# Editing a minibinder against a prolyl 4-hydroxylase domain

The surface our binder covers is an exposed, arginine-rich strand and the loops around it. It belongs to a gammaproteobacterial protein containing a prolyl 4-hydroxylase alpha subunit Fe(2+) 2OG dioxygenase domain. Every structure and outcome here is computed, not measured.

Target sequence: MIDYHRLYELANQLHQNYMAAQPFPHIVMEDVVEAGFLEQILQTFPTPEQTDSWRRMHVRSNNQDMQYAKLGLRSELEMPLQARQLIHALNSGPFLHFLERLTGIENLLPDPSLQGGGLHQILPGGVLGVHADFTRQERYQLDRRLNLLLFLNHDWQDQYGGNLELWSRDMSRCERNIRPEFGRCVIFNTDNTSFHGHPRRLTCPAGVTRKSIALYYYSNGRDDKSVRATTDTDWQSLPDLPKPESE

Starting binder, 90 residues: GDDPPLEIEFTLNGKTIILEFTEDELRKIFEGGQASMLEEVREKVEEQASDDDDFDDDDIEDLFEDALDAVRQFLREYYGDDFAAAFLDS

Here is the predicted structure of the unmutated complex.
């Protein structure tokens, strides 16, 4: 399902690109996971109705939706077998070594509880505002270092919304507008100003959902002392500015 | 209006839990700081979730973590720089 040897060679080639990427260290990679295996995961991806194990949270602040229609499945015992196998592989020693070489971050650790991660789908009308993630996980007392997003959507249309947006550290502009295409993997550093999200409500047709796998990686301590330990999401108000064309 | 300033609707295992925080509760949480916030949020979560056999301890802890994040987000937006001074620098 994953060619670790190829990924390790790619990490050597792509490290400088990763570190130099704007607005913060990140990379967009294709073919990280074999397409045939991902297709099996997509074919068995549970619909919202197939299981009660989909976790849904709706947060309303002063009658405005801060988070709406995002479903999460983090219980590995409730996942289809192929999805669980992939998550195990993406948390394995060889994959962590790939990430360490790519990012320059040493001694990465997975999160066995999949806090905030696992299988995700966003329903029509759903939204996740631009934010920076927490940088300290209290459950295991670890520093959050990386986000990995693996998208599962064939033929995603720009008018649906839901492109992953990466915003400048001062929130003045959207720097990347990434379509959540099947097999696309986005990896980026976590710090207090790694602002990202999909802030416009999805307008995809009924029965179409934005599907992804989300994983987060941690370390015991970090050497960049300017990063504050935060345990909460830092949501941002968007400027009323045009966005770049999708990639 | 009559709607609470912060409402969290959480659904898992076919069950829906609604947490409502009044303006007075949120003000008391802000004034009481981190320890008060942890205590008040956990109490609300356990009151709503502990009566349901479909939620195990991990589910309750996850709901607590999500509710805590939502409360912190509200306080950060509502109190702005005062929140940062009171909660993040300690």
């Amino acid at each position: 399902m994953i060619d670790y040897h190829r990924l390790y060679e790619l990490a050597n080639q792509l490290h400088q690109n990763y570190m130099a990427a704007q607005p913060f260290p990140h990379i967009v990679m294709e073919d990280v996971v074999e397409a045939g295996f991902l297709e099996q995961i997509l074919q068995t991806f549970p619909t919202p109705e197939q299981t009660d194990s989909w976790r849904r949270m709706h947060v309303r602040s002063n009658n405005q939706d801060m988070q709406y229609a995002k479903l999460g499945l983090r219980s590995e015992l409730e996942m289809p077998l192929q999805a669980r196998q992939l998550i195990h592989a993406l948390n394995s020693g060889p994959f962590l070594h790939f990430l360490e070489r790519l990012t320059g971050i040493e001694n990465l650790l997975p999160d066995p509880s999949l806090q905030g991660g696992g299988l995700h789908q966003i329903l029509p009308g759903g939204v996740l505002g631009v934010h920076a993630d927490f940088t300290r996980q209290e459950r295991y007392q670890l520093d959050r270092r990386l986000n990995l997003l693996l998208f599962l959507n064939h033929d995603w249309q720009d008018q649906y919304g839901g492109n992953l947006e990466l915003w400048s550290r001062d929130m003045s502009r959207c720097e990347r507008n990434i379509r959540p295409e099947f097999g696309r993997c986005v990896i980026f550093n976590t710090d207090n100003t790694s602002f990202h999200g999909h802030p416009r409500r999805l307008t995809c047709p009924a029965g179409v959902t934005r599907k992804s796998i989300a994983l987060y990686y941690y370390s015991n301590g970090r050497d960049d002392k300017s990063v504050r330990a935060t345990t909460d999401t830092d949501w941002q108000s968007l400027p009323d500015l045009p966005k770049p064309e999708s990639e | 209006g009559d709607d609470p300033p912060l409402e969290i609707e959480f659904t898992l295992n076919g069950k829906t839990i609604i947490l409502e925080f009044t303006e007075d509760e949120l003000r008391k949480i802000f004034e009481g700081g981190q320890a008060s916030m942890l205590e008040e949020v956990r109490e609300k979560v356990e009151e709503q979730a502990s009566d349901d056999d479909d939620f195990d301890d991990d589910d309750i802890e996850d709901l607590f973590e999500d509710a805590l994040d939502a409360v912190r987000q509200f306080l950060r937006e509502y109190y702005g720089d005062d929140f940062a001074a009171a909660f993040l620098d300690s």

At the start, the binder's first strand pairs with target Arg56, His58 and Arg60 through backbone hydrogen bonds, while its third helix lies against the target nearby. Each variant is made from the running best and compared with it.

## L38V and F74L

Binder Leu38, in the second helix, has no steady target contact, and Phe74, in the third, only grazes target Ser61 and Asn62. Is predicted binding lower or higher after L38V and F74L?

Prediction: Higher, and both edits carry forward.

The smaller side chains touch no more than the old ones did. Elsewhere, binder Tyr78 gains a hydrogen bond to target Asn62, and binder Asp89 a salt bridge to target Arg228. The benefit may be indirect, and neither edit can be credited alone.

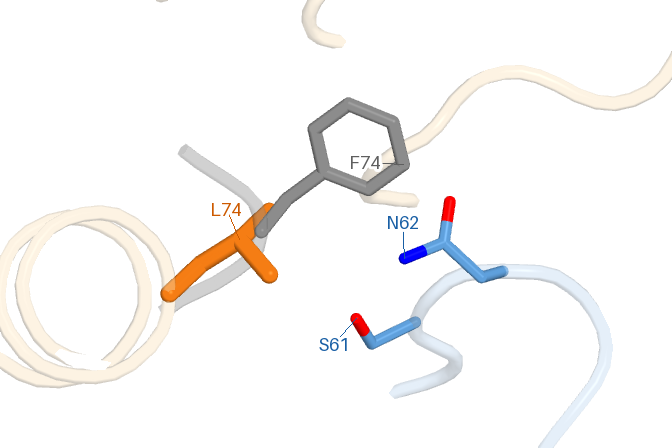
F74L beside target Ser61 and Asn62, with the old side chain gray, the new one orange and target residues blue. Each close-up shows one of several predicted models, with close polar atoms joined by dashes; the text follows the consensus of the predictions, so the two can differ.

## E9K and F83Q

Binder Glu9, in the first strand, pairs its backbone with target His58. Phe83, in the fourth helix, makes no lasting target contact. Is the E9K, F83Q version a better binder than the running best?

Prediction: No, it is a far poorer one.

The binder finds no reliable placement. Reversed charge or weakened packing within the binder could be responsible, but this variant cannot separate them.

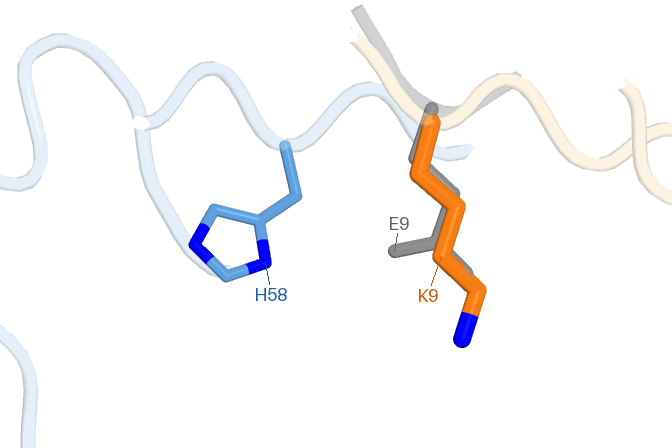
E9K beside target His58.

## E9K

Now take only the edit at binder Glu9, the backbone partner of target His58. Is E9K a gain or a loss for binding?

Prediction: Seemingly a loss.

The backbone bond survives, but the binder shifts. Lysine may be unwelcome beside a target strand carrying Arg56 and Arg60. The milder loss suggests that F83Q added to the previous damage.

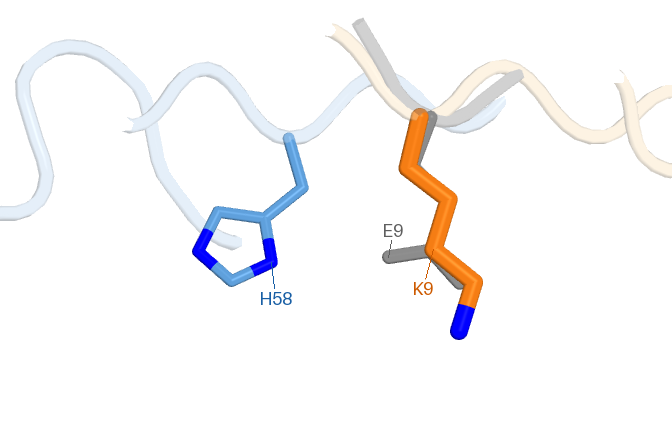
E9K and target His58.

## D62A

Binder Asp62, in the third helix, forms a salt bridge with target Arg74. Would D62A make the binder worse or better at binding?

Prediction: Worse.

Alanine merely brushes target Arg55, Arg74 and Gln115, and new contacts from binder Gln73 and Arg76 do not compensate. A methyl group offers these polar neighbors neither charge nor hydrogen bonds, which probably explains the loss.

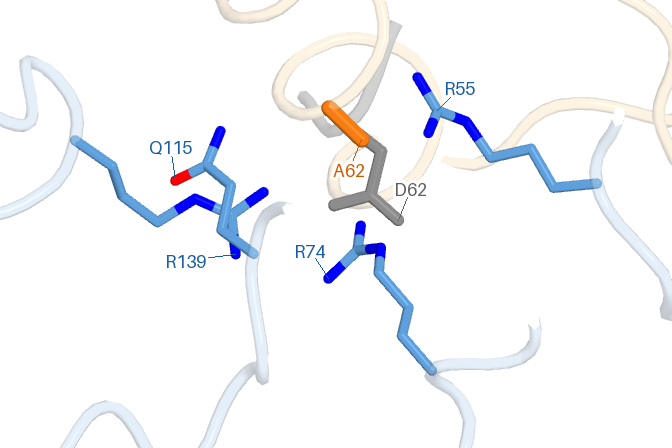
D62A among target Arg55, Arg74, Gln115 and Arg139.

## R72W

Binder Arg72, in the third helix, has no steady partner on the target in the running best. Would R72W strengthen the grip?

Prediction: Yes, it strengthens binding, and the edit is kept.

Tryptophan packs against target Phe134 and hydrogen-bonds to the backbone of Ala132. The binder shifts, bringing its Gln34 and Met37 onto target Phe134 and its Val38 onto target Glu138, while losing the salt bridge to target Arg228. The indole ring, with a broad nonpolar face and a hydrogen-bond donor, appears to anchor a new patch.

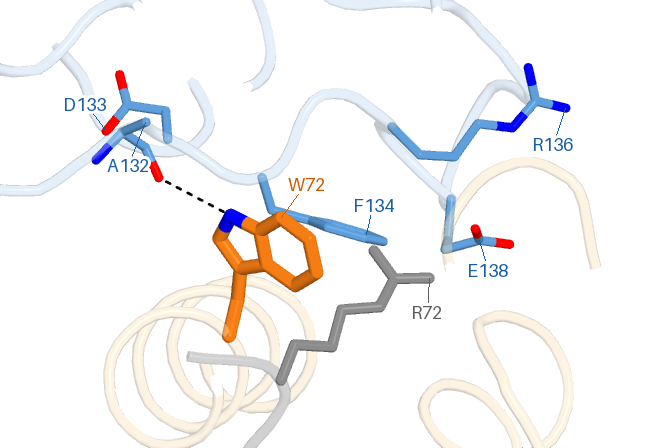
R72W beside target Ala132, Phe134 and Glu138.

## A84K

Binder Ala84, in the fourth helix, rests against target Asn192. Is predicted binding lower or higher after A84K?

Prediction: Neither; essentially the same.

Lysine finds no steady partner, and the binder shifts. Its Asp58 and Asp59 pick up target Arg74, while its Trp72 loses the bond to target Ala132. Such trades may cancel. The running best stays.

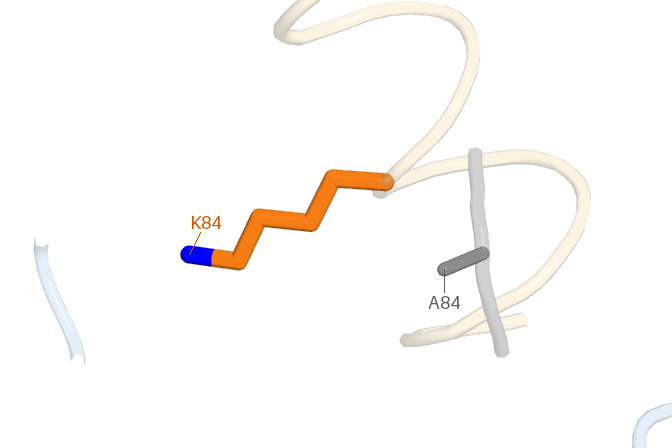
A84K, with the old binder laid onto the new pose and no target residue close enough to draw.

## L63M, Q73N and Y78N

All three positions lie in the binder's third helix. Leu63 has no steady target contact, Gln73 packs against target Met66 and His131, and Tyr78 both touches and hydrogen-bonds to target Asn62. Does this version bind better than the running best?

Prediction: No, it is much poorer.

No dependable complex emerges. Losing the tyrosine ring is a plausible cause, though any of the three edits could contribute.

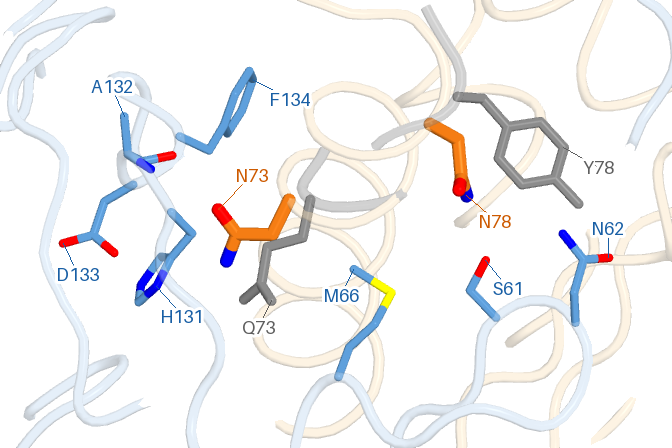
Q73N and Y78N laid onto the earlier pose, near target Asn62, Met66 and His131.

## P5N and D66W

Binder Pro5, in the opening loop, shares a backbone bond with target Asn62. Binder Asp66, in the third helix, forms salt bridges with target Arg55 and Arg74 and touches Met57. Are P5N and D66W together a gain or a loss?

Prediction: Seemingly a wash, so neither is kept.

Binder Asn5 hydrogen-bonds to target Ser61 and Asn62, and binder Trp66 lies against target Arg55, Met57 and Gly116. The pose shifts, and binder Trp72 loses its bond to target Ala132. The new contacts may simply offset those lost.

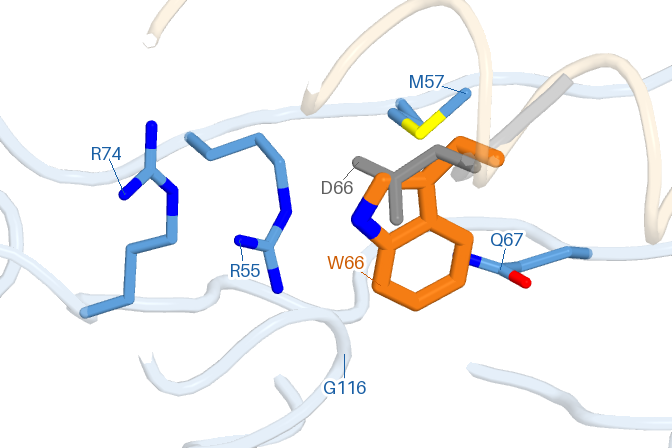
D66W among target Arg55, Met57, Arg74 and Gly116.

## P5S, E7Y and D81M

Binder Pro5 bonds to the backbone of target Asn62, and binder Glu7 holds target Arg60 by both backbone pairing and a salt bridge. Binder Asp81, in the fourth helix, touches target Phe195. Would these edits make binding worse or better?

Prediction: Neither better nor worse, and none is kept.

Serine bonds to target Ser61 and Asn62. Tyrosine keeps the backbone pairing and packs against target Arg60, and methionine reaches target Asp170, Met171 and Phe195. The salt bridge at binder position 7 seems dispensable, at least in this combination.

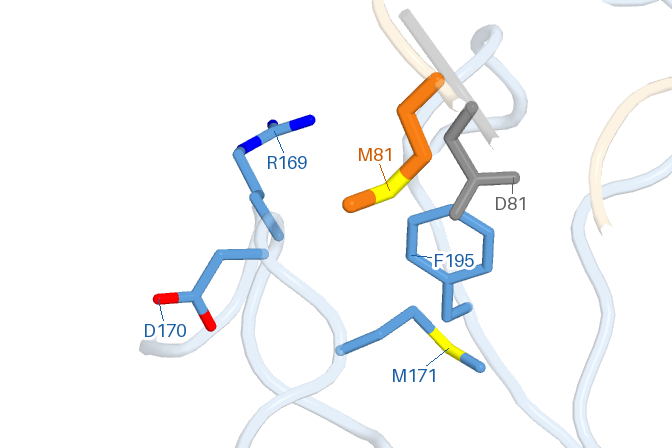
D81M near target Asp170, Met171 and Phe195.

## L12F, D62S and D81F

Binder Leu12, in the first strand, sits against target Ser53 and Arg55. Binder Asp62 engages target Arg74 and Gln115, and binder Asp81 touches target Phe195. Would L12F, D62S and D81F tighten the grip?

Prediction: No, they weaken it greatly.

The model cannot place the binder with confidence. A bulky ring might crowd the strand pairing or the fourth helix, and a salt bridge is removed too, so the cause is unresolved.

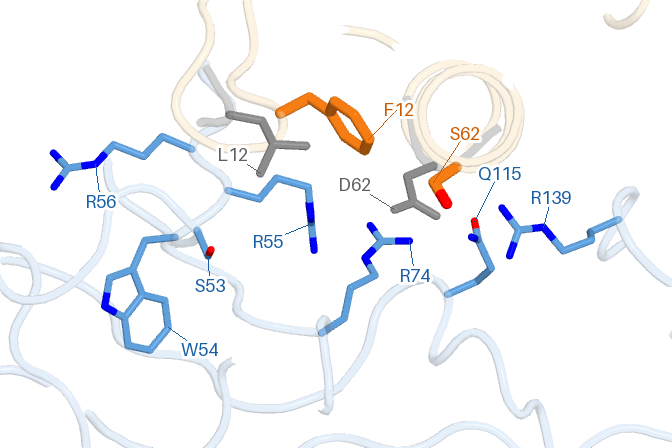
L12F and D62S laid onto the earlier pose, near target Ser53, Arg55, Arg74 and Gln115.

## D62S, Y78H and D89H

Binder Asp62 holds target Arg74 and Gln115, binder Tyr78 bonds to target Asn62, and binder Asp89, near the chain's end, skims target Lys225 and Ser226. Is predicted binding lower or higher with these three edits?

Prediction: Neither; about the same, and the running best stands.

Serine hydrogen-bonds to target Arg55, Arg74 and Gln115, while binder Asp58 gains a salt bridge to that Arg74. Binder His78 packs against target Leu241 and Pro242, and binder His89 grazes target Arg228. Unlike alanine, serine can maintain a polar network, which casts suspicion on the phenylalanines of the previous variant.

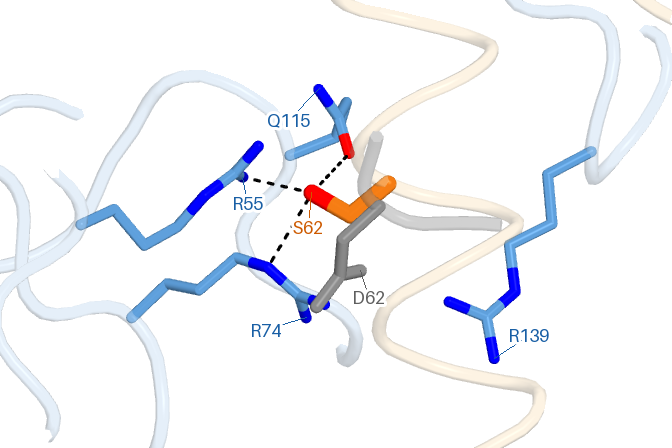
D62S among target Arg55, Arg74, Gln115 and Arg139.

## Q73N, R76L and Y79F

In the binder's third helix, Gln73 touches target Met66 and His131, Arg76 bonds to the backbone of target Asn192 and touches Phe195, and Tyr79 rests on target Pro242. Is this version a better binder than the running best?

Prediction: Yes, it is the better binder, and all three edits carry forward.

Asparagine stays against target His131 and adds a bond to the backbone of Ala132. Leucine makes only glancing contacts, and phenylalanine packs against target Pro239 and Leu241. Elsewhere, binder Phe30 reaches target Leu238 and binder Gln34 bonds to target Glu138, though two salt bridges go. A shorter amide and less polar neighbors may seat the helix better, but the credit is shared.

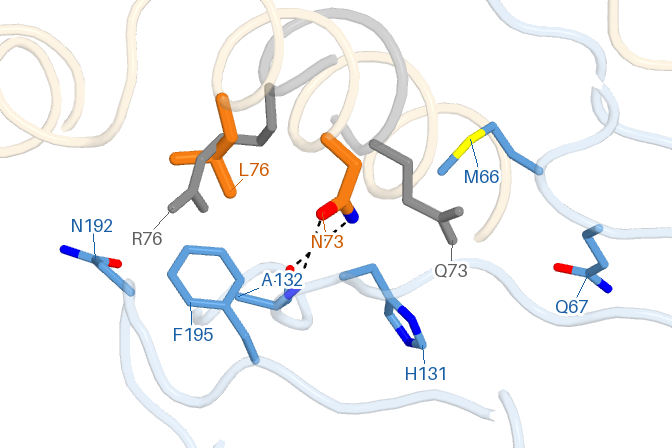
Q73N and R76L near target His131, Ala132, Asn192 and Phe195.

## N13K

Binder Asn13, just past the first strand, shares a backbone bond with target Asp52. Is N13K a gain or a loss for binding?

Prediction: Seemingly neither, and the edit is set aside.

Lysine keeps the bond and leans on target Asp52 without forming a salt bridge. The backbone probably does the work here.

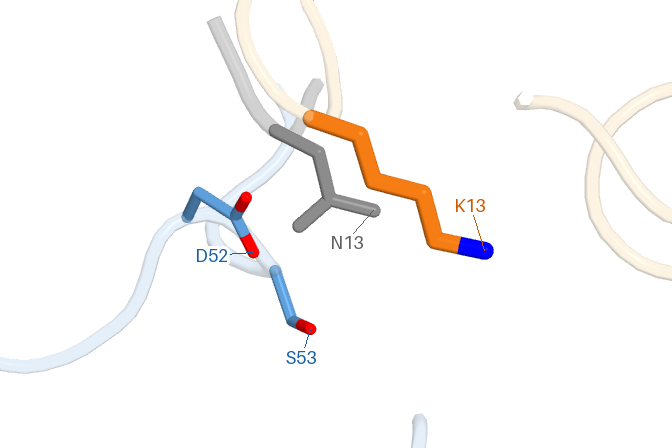
N13K beside target Asp52 and Ser53.

## T11E

Binder Thr11, in the first strand, pairs its backbone with target Arg56. Would T11E make the binder worse or better?

Prediction: Far worse.

No convincing pose remains, although glutamate might seem a natural partner for arginine. The contacts do not explain this. Perhaps the pairing depends on threonine's branched, strand-favoring shape.

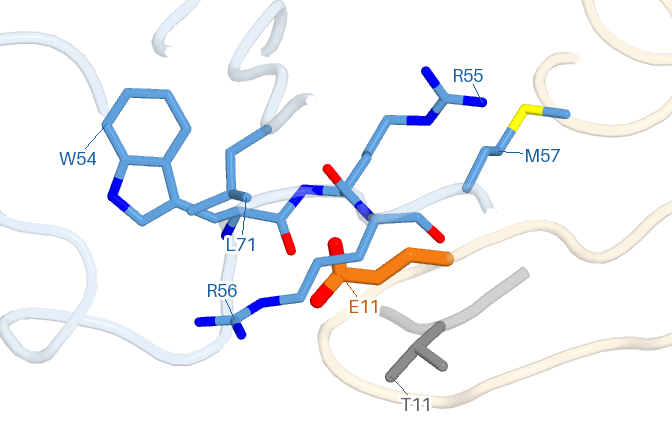
T11E laid onto the earlier pose, near target Arg55, Arg56 and Met57.

## E65Q

Binder Glu65, in the third helix, packs against target Gln115, Gln137 and Glu138 and hydrogen-bonds to the backbone of Glu138 and Arg139. Would E65Q strengthen the grip?

Prediction: No, it weakens the grip sharply.

The binder adopts a different pose, with glutamine only grazing target Thr231, Asp232 and Thr233. Backbone NH groups favor a charged acceptor, so a neutral amide of similar size probably cannot hold this loop.

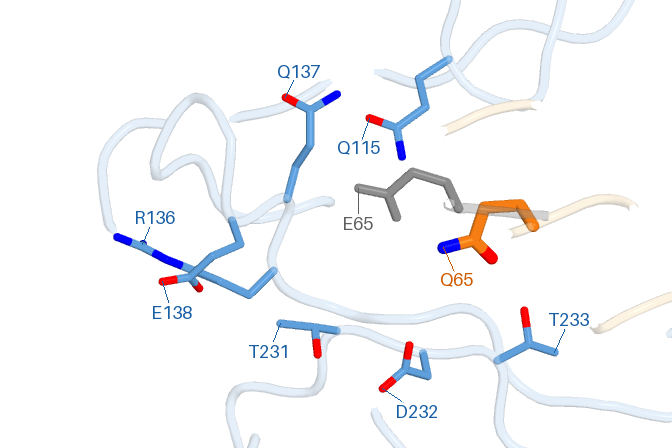
E65Q with target Gln115, Gln137, Glu138 and Thr231 to Thr233.

## D62S, L74S and Y78N

Binder Asp62 now engages target Arg55, Arg74 and Gln115. Binder Leu74 brushes target Ser61 and Asn62, while binder Tyr78 bonds to that Asn62 and packs against target Leu241 and Pro242. Is predicted binding lower or higher after these edits?

Prediction: Much lower.

The binder has no reliable placement. D62S was tolerated in another combination, whereas both variants containing Y78N lose their pose. That points toward the missing ring, although L74S may also disturb the binder's own packing.

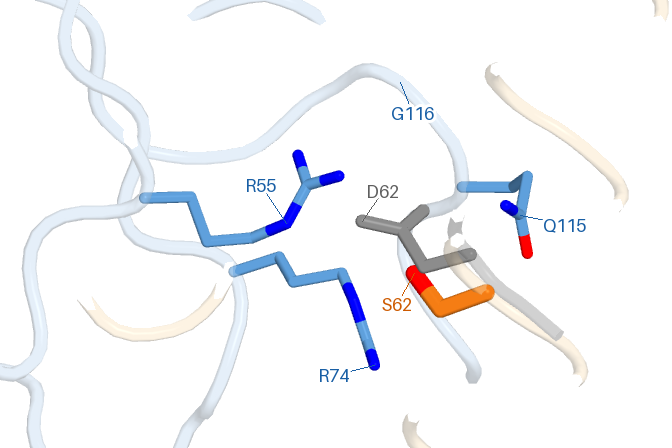
D62S laid onto the earlier pose, near target Arg55, Arg74 and Gln115.

## The final design

The overall best carries L38V, R72W, Q73N, F74L, R76L and Y79F. Its interface is modelled with confidence, and it is predicted to bind far better than the start.

Final binder: GDDPPLEIEFTLNGKTIILEFTEDELRKIFEGGQASMVEEVREKVEEQASDDDDFDDDDIEDLFEDALDAVWNLLLEYFGDDFAAAFLDS

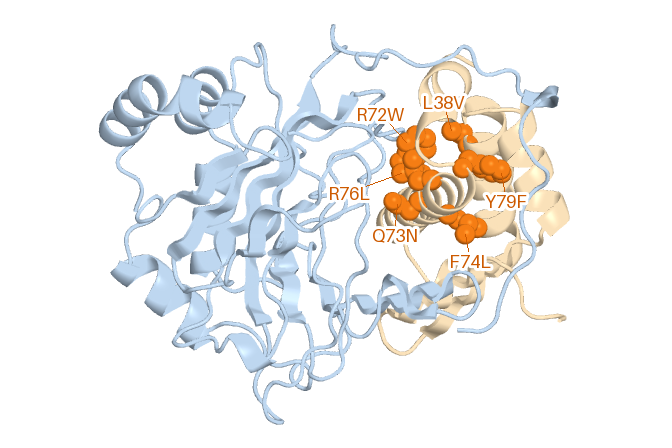
The final complex, with the target pale blue, the binder pale orange and the changed side chains as orange spheres.

## What this target wants

The predictions favor a binder strand paired with target Arg56, His58 and Arg60. Keep threonine at binder position 11 and glutamate at 9, avoiding glutamate at the former and lysine at the latter. Positions 5, 7 and 13 appear more forgiving.

On the binder's third helix, they favor a hydrogen-bonding side chain at 62, facing target Arg55, Arg74 and Gln115. Aspartate serves, serine can in some combinations, and alanine falls short. Position 65 needs its carboxylate against the backbone of target Glu138 and Arg139, and tryptophan at 72 suits target Phe134 and Ala132.

Further along, binder Asn73, Leu76 and Phe79 are favored as a set, and a ring at 78 looks safer than asparagine. Added bulk or added contacts alone do not ensure a predicted gain, so preserve these anchors before reaching for more surface.